Editing a minibinder against a bacterial endonuclease

A tryptophan stands on a helix of the target, a bacterial endonuclease, with another in a loop close by and a glutamate about a turn along the helix. The rest of the site spans a strand and a loop rich in leucine. The binder is a helical minibinder of 84 residues. The structures and effects described here are a model's predictions, plausible but untested by experiment.

Target sequence: MMKHGYVYILTNKKHGTLYIGVTSDLPKRIHQHREGLIDGFTKNYGLKSLVYYEAHDDITDAIQREKQMKKWRRSWKIELIESMNPLWLDLYNGLHGFPLSRE

Starting binder: MSAEEANYIAVRMLMGLRAAKSEEGVRRLEAEVRRDLRKMSRSNRRAVLRAFRRALSLSERGRGFRVDEKTLRRVIRVAERMAR

Predicted starting complex, target first:
């Protein structure tokens, strides 16, 4: 059974601290981050803004991609964000306008 | 249309590149891009064009969002005509 996966990047501000994660349910995971429901790095640094995401047909591909991106230089992560989201907008509210479920 | 709305639409357009696997799908994507850009200011059309060009540059360097570069170049051409 093939399970969709998403790689995403959170931040606290434009050019701020970056966190890379992976999930099978992007709206739910980002909601949890925004509400402070996930202990650890993102909660401690207030990383609640979704500034990048990409979909993968198979979550195992998303996991591999996440591992690669975690090794990237910071400047490469910023370039990737700005290729999709030059204004560093919080993309969370826009998720309901895409082929993702609304909660 | 605000710059924020244009940015969200650009995100949707880039996501659509992965779904366009046939010539018919690419033509449909081109039409959608044209329709969305028509609703934007000239300034916002130019911002979307810059984002598309940046995405292509990163893809060519192997660090970009996975995208069919041939399809992205076609979409860029549409955006170039609309950004005049």
């Amino acid at each position: 059974m093939m399970k969709h996966g998403y790689v995403y990047i959170l931040t606290n501000k434009k050019h701020g601290t970056l966190y890379i994660g992976v999930t099978s349910d992007l709206p739910k995971r980002i909601h949890q981050h925004r509400e402070g429901l996930i202990d650890g790095f993102t909660k401690n640094y207030g990383l609640k803004s979704l500034v990048y995401y990409e979909a993968h047909d198979d979550i195992t591909d998303a996991i591999q991609r996440e591992k690669q991106m975690k090794k990237w230089r910071r400047s490469w992560k910023i370039e990737l964000i700005e290729s999709m989201n030059p204004l560093w907008l919080d993309l969370y509210n826009g998720l309901h306008g895409f082929p993702l479920s609304r909660e | 249309m605000s710059a924020e709305e244009a940015n969200y639409i650009a995100v949707r357009m880039l996501m659509g590149l992965r779904a366009a696997k046939s010539e018919e799908g690419v033509r449909r994507l081109e039409a959608e891009v044209r329709r969305d850009l028509r609703k934007m200011s000239r300034s916002n059309r130019r911002a979307v064009l810059r984002a598309f060009r940046r995405a292509l540059s990163l893809s060519e360097r192997g660090r970009g969002f996975r995208v069919d570069e041939k399809t992205l170049r076609r979409v860029i051409r549409v955006a170039e005509r609309m950004a005049r």

Each mutant is made from the best design so far, called the parent, and is compared with it.

1. Binder Leu58, in helix 3, rests against the target's Glu79. Is there any binding benefit from L58G? None: it is predicted to be a serious liability. The model cannot place the mutant with confidence. Glycine removes the side chain and tends to loosen a helix, and either effect could be responsible. The parent stays.

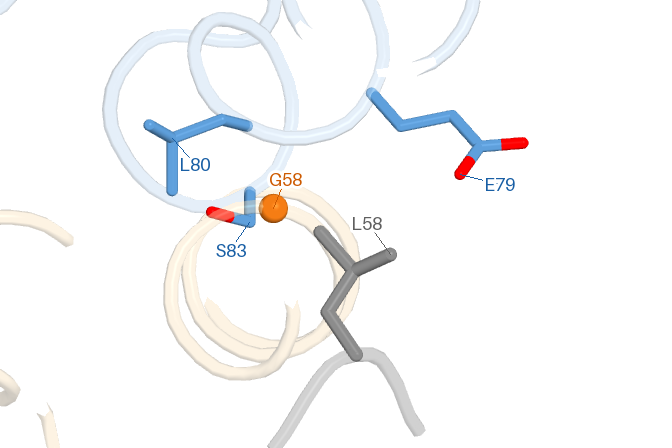
L58G laid onto the parent's pose near target Glu79, Leu80 and Ser83, with the old side chain gray, the new residue orange and the target's residues blue. Here and below, any dashes link polar atoms that lie close in one sampled model; a bond that most other predictions lack is treated as absent in the text.

2. Binder Arg63, in a loop, lies against target Trp72 and Trp76 and forms a salt bridge with Glu79. What is the binding verdict on R63E? Unfavorable: much weaker predicted binding. No reliable pose emerges, but the reversed charge would plausibly repel Glu79 and give up the attraction between a cation and aromatic rings. Arginine is kept.

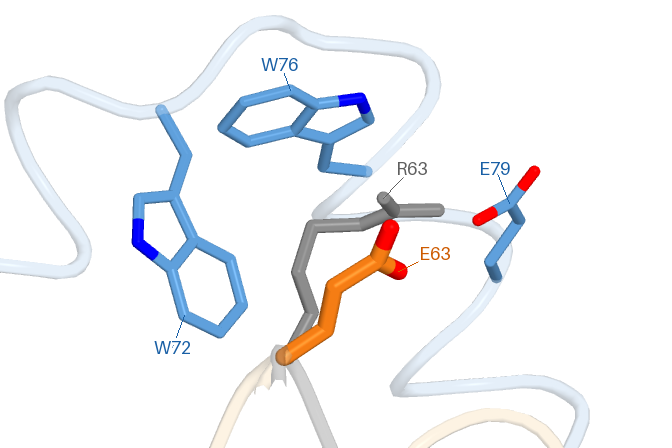
R63E laid onto the parent's pose, with target Trp72, Trp76 and Glu79.

3. Might L58H, which replaces the binder leucine touching target Glu79, make this a weaker binder? Yes, a far weaker one in the prediction. Its placement is uncertain. Since glycine also fares badly, the position seems to suit leucine's shape and nonpolar surface, which a flat, polar ring does not reproduce. Leu58 stays.

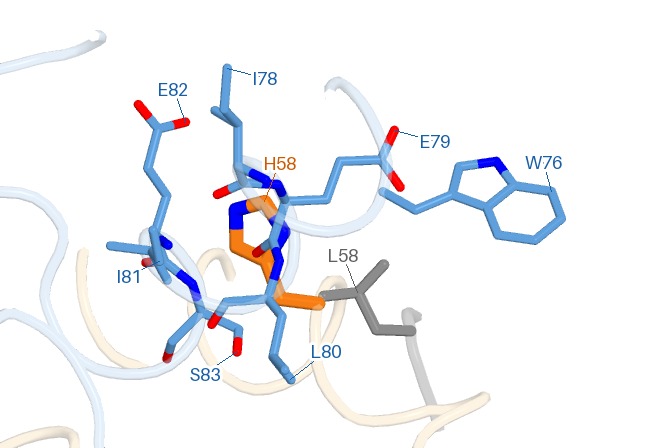
L58H laid onto the parent's pose, with target Trp76, Glu79, Leu80 and Ser83 among the residues drawn.

4. Binder Glu4, early in helix 1, touches target Leu89. Would E4Y hurt how the binder sticks? Yes, it is predicted to hurt badly. The model settles on no dependable arrangement. A ring beside a leucine looks reasonable, so the old contact does not explain the loss. The edit is dropped.

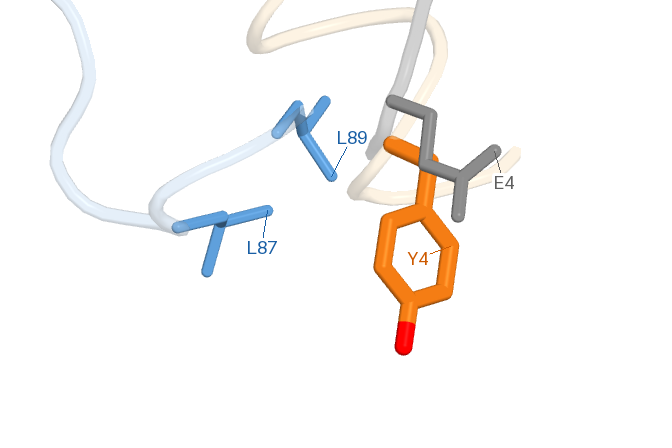
E4Y beside target Leu87 and Leu89.

5. Binder Asn7, in helix 1, hydrogen-bonds to target Asn85 and the backbone of Leu87, while nestling against Pro86, Leu87 and Leu89. Is N7T likely to strengthen binding? No, it probably weakens it. The mutant's pose is unresolved. Threonine's hydroxyl presumably cannot replace an amide that both donates and accepts hydrogen bonds through separate atoms. Asparagine stays.

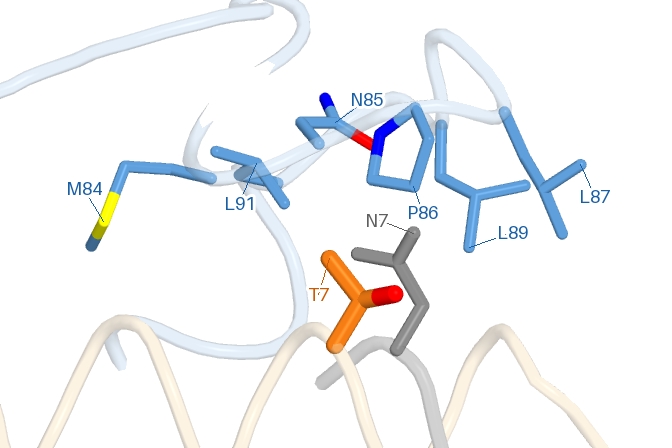
N7T with target Asn85, Pro86, Leu87, Leu89 and their neighbors.

6. Does E4Q, a change to the binder glutamate beside target Leu89, leave binding intact? No, it impairs predicted binding. There is no trustworthy pose to inspect. Both glutamine and tyrosine remove a negative charge, which may stabilize the start of helix 1, though no target contact shows a need for it. Glu4 stays.

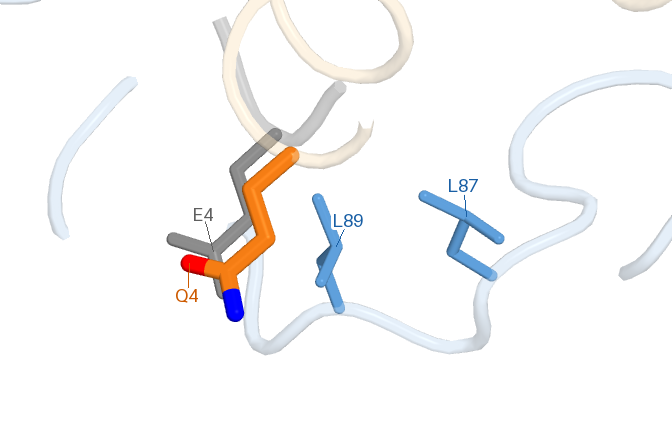
E4Q beside target Leu87 and Leu89.

7. Binder Asn7 bonds with target Asn85 and the Leu87 backbone. Does binding gain anything from N7Q? No, the model makes it a major liability. It finds no convincing placement. Glutamine keeps the amide but carries it one carbon farther out, suggesting that reach matters as well as chemistry. The parent stands.

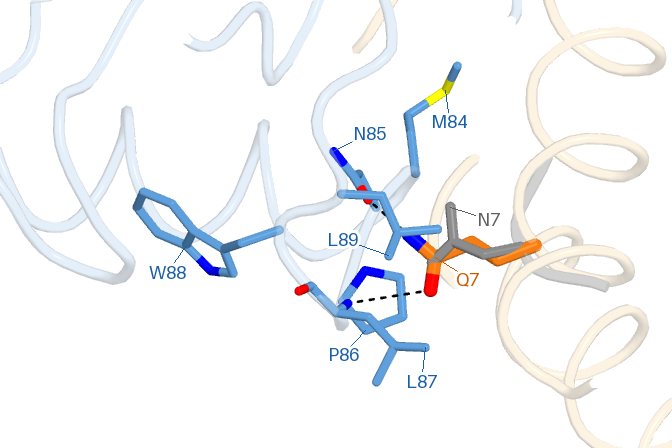
N7Q with target Asn85, Pro86, Leu87, Trp88 and nearby residues.

8. What is the verdict on R63Q, replacing the binder arginine that meets target Trp72, Trp76 and Glu79? Unfavorable: computed binding is far weaker. The docking is uncertain. A neutral amide avoids repelling Glu79 but cannot form a salt bridge, so merely avoiding a negative charge seems insufficient. The edit is set aside.

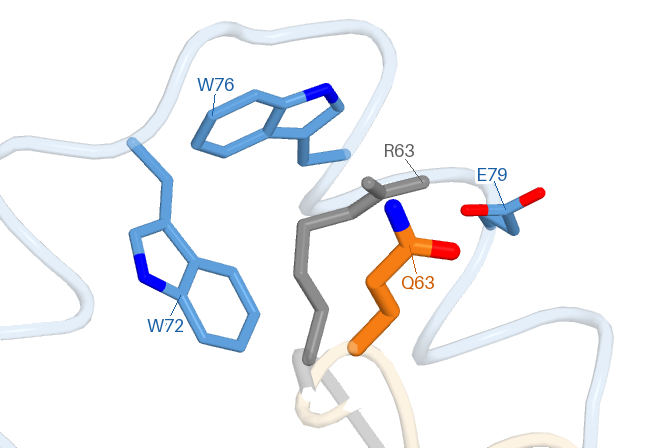
R63Q with target Trp72, Trp76 and Glu79.

9. Binder Arg63 offers a positive charge to target Glu79 and the neighboring tryptophans. Might R63K make the design a weaker binder? Yes, much weaker, as modelled. No firm pose results. Lysine retains the charge, so arginine's flat guanidinium group probably matters too: it can lie against a ring while bonding to a carboxylate. Arg63 remains.

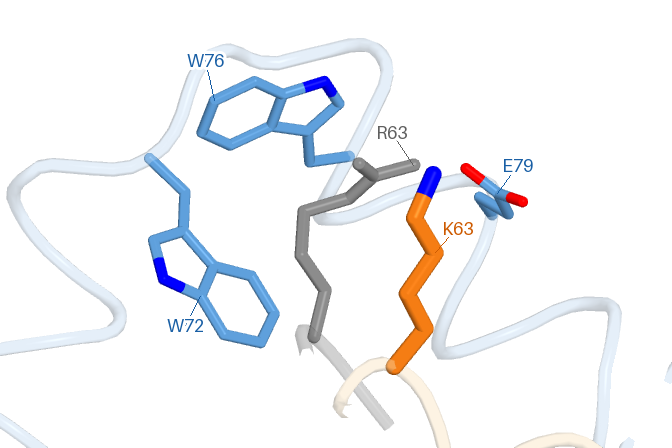
R63K with target Trp72, Trp76 and Glu79.

10. Binder Arg12, in helix 1, leans on target Phe98. Would R12F hurt the binder's hold? Yes, it is predicted to hurt. The model is unsure where the mutant sits. Pairing aromatic rings may be a poor trade for a flexible, charged side chain here, but the contacts do not settle the cause. Arg12 is kept.

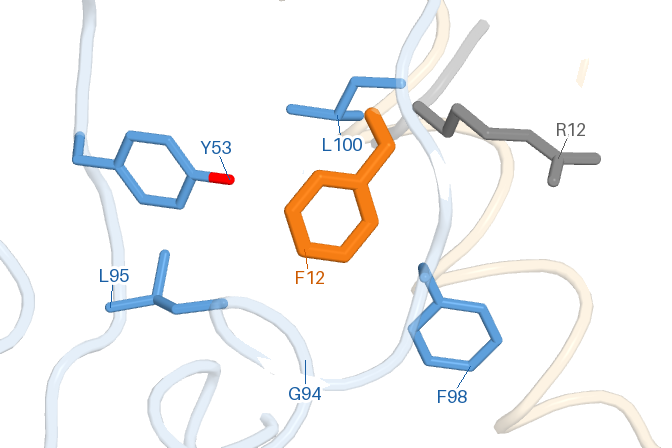
R12F with target Tyr53, Leu95, Phe98 and nearby residues.

11. Binder Met15, in helix 1, sits against target Tyr53 and Met84. Is M15Q likely to strengthen binding? Yes, and the predicted gain is large. Gln15 still touches both residues and adds a hydrogen bond to the backbone of Tyr53. Glutamine is about as long as methionine, so it probably fills the same space while satisfying a polar group on the target's strand. This mutant becomes the parent.

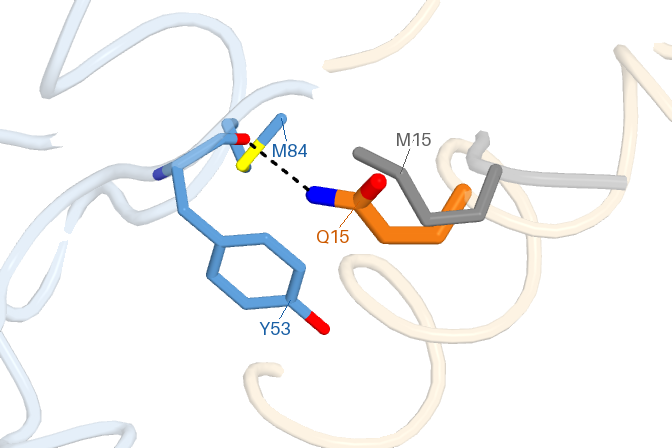
M15Q with target Tyr53 and Met84.

12. Binder Arg18, in helix 1, only grazes target Ala55 and His56 in this parent. Does R18A leave binding intact? Yes, and it improves predicted binding. Ala18 has no lasting contact with the target. Elsewhere, binder Phe65 gains contact with target Tyr52, while binder Gln15 loses contact with Met84. Removing a long, little-used side chain may let the binder settle differently. The new parent carries both M15Q and R18A.

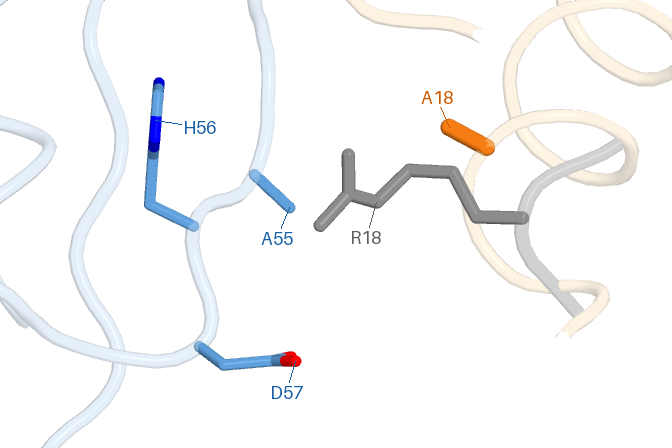
R18A near target Ala55, His56 and Asp57.

13. Binder Gly25, in helix 2, makes no consistent contact with the target. Is there any binding benefit from G25S? No benefit and no harm to speak of, by the prediction. Serine does not engage the target either, which probably explains the indifference. The parent keeps its glycine.

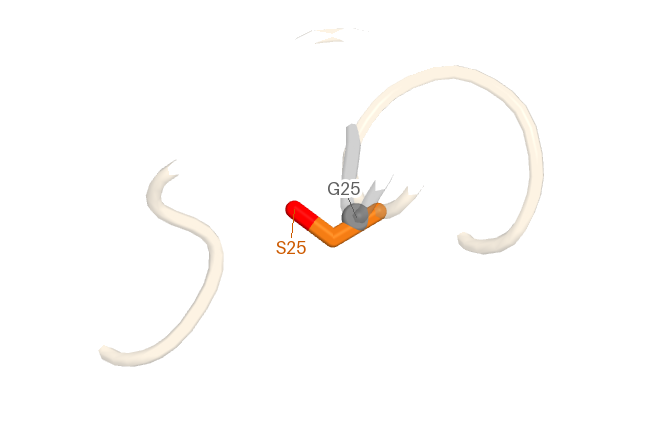
G25S, with no target residue close enough to be drawn.

14. The binder's own Ala55, in helix 3, just brushes target Ser83. What is the binding verdict on A55H? Unfavorable: far weaker binding is expected. The mutant cannot be positioned reliably. Histidine may crowd the target's helix, so a faint contact need not mean spare room. Alanine stays.

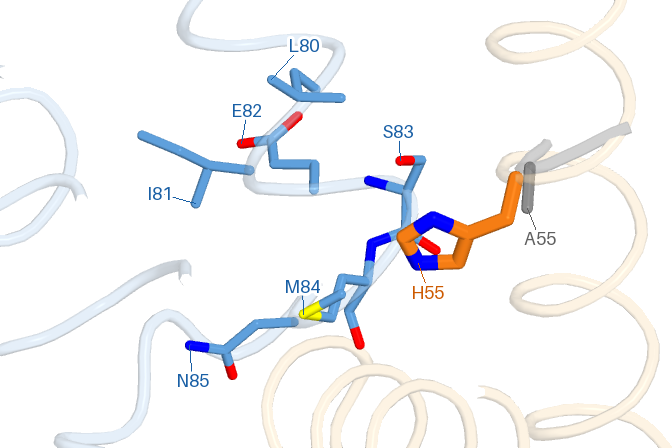
A55H laid onto the parent's pose, with target residues Leu80 through Asn85.

15. Binder Asn7 still bonds to target Asn85 and the Leu87 backbone, amid Pro86, Leu87 and Leu89. Might N7I make a weaker binder? Yes, a much weaker one is predicted. Ile7 keeps the packing but loses the hydrogen bonds, and binder Val11 gains contact with target Tyr53. Together with threonine and glutamine, this suggests that the loop needs an amide at just asparagine's reach. The edit is not kept.

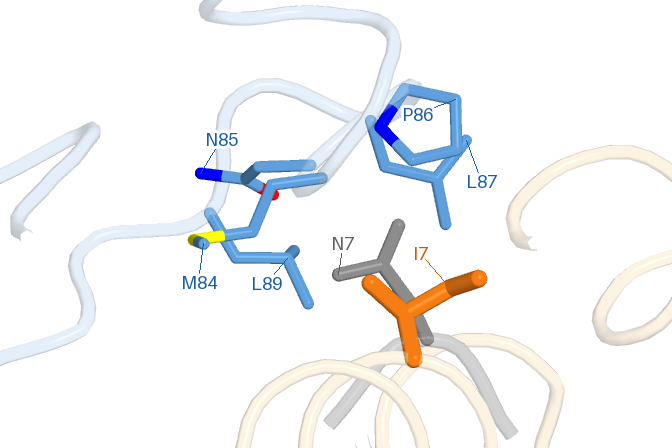
N7I with target Met84, Asn85, Pro86, Leu87 and Leu89.

16. Binder Phe65, in a loop, lies against target Tyr52, Glu54 and Met84. Would F65Q hurt how the binder sticks? Yes, the predicted harm is large. Gln65 retains only the Glu54 contact. Binder Val11 now touches target Tyr53, and binder Leu58 touches Leu80, but these gains do not compensate. A broad nonpolar ring probably covers Tyr52 and Met84 as a slim amide cannot. Phe65 stays.

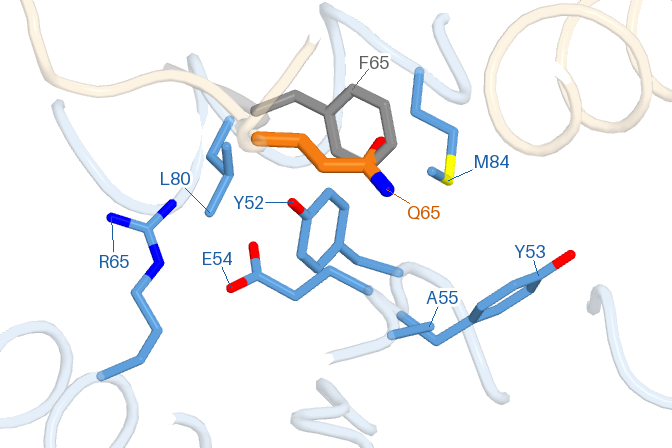
F65Q with target Tyr52, Glu54, Met84 and surrounding residues.

17. Binder Arg63 still lies against target Trp72 and Trp76 and pairs with Glu79. Is R63H likely to strengthen binding? No, it probably weakens it. His63 keeps the tryptophan contacts, but a hydrogen bond to Glu79 replaces the salt bridge. Histidine is flat but mostly neutral, and lysine charged but not flat, so the site seems to prefer both properties together. The parent is retained.

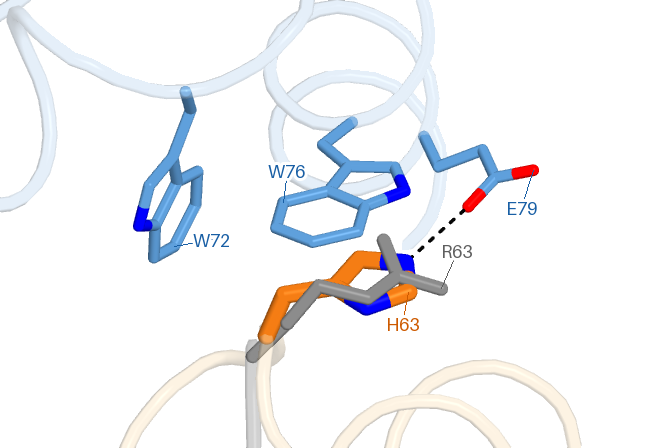
R63H with target Trp72, Trp76 and Glu79.

The best design is mutant 12, carrying M15Q and R18A. It is predicted to bind far better than the starting design, and the model is confident of its interface.

Final binder: MSAEEANYIAVRMLQGLAAAKSEEGVRRLEAEVRRDLRKMSRSNRRAVLRAFRRALSLSERGRGFRVDEKTLRRVIRVAERMAR

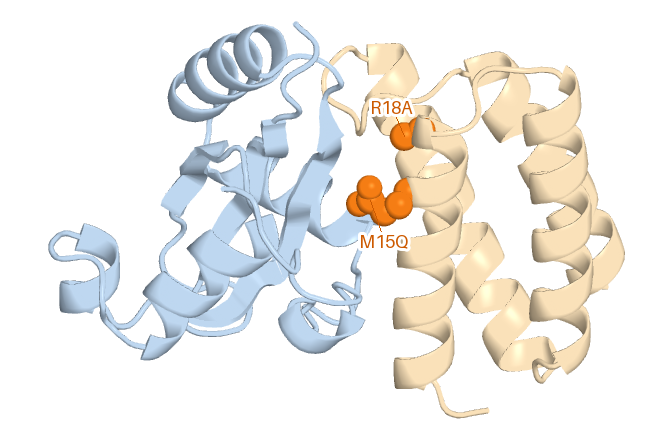
The whole final complex, with the target pale blue, the binder pale orange and the side chains changed by M15Q and R18A as orange spheres.

Against this target, the predictions favor arginine at binder position 63, facing Trp72, Trp76 and Glu79, and an aromatic ring at 65, covering Tyr52 and Met84. They favor amides where the target offers backbone hydrogen bonds: asparagine at 7 for the Leu87 loop and glutamine at 15 for the Tyr53 strand. Leucine is preferred at 58, glutamate at 4 and arginine at 12, although the reasons are less clear. Alanine suits both 18 and 55.

Binder Tyr8, Val11 and Leu14 add packing along the target's stretch from Met84 to Leu91. Binder Lys21 pairs with target Asp57, Arg54 touches Ser83, Gly64 makes a backbone hydrogen bond to Arg65, and Arg66 bonds to His56. None of these binder positions is varied, so their preferences remain open.

The predictions argue against a bulky ring at binder positions 4, 12 or 55, glycine or histidine at 58, and trading away the hydrogen bonds at 7 or the ring at 65. They also warn against assuming that a close relative will do, since glutamine for Glu4 or Asn7 and lysine for Arg63 all weaken modelled binding.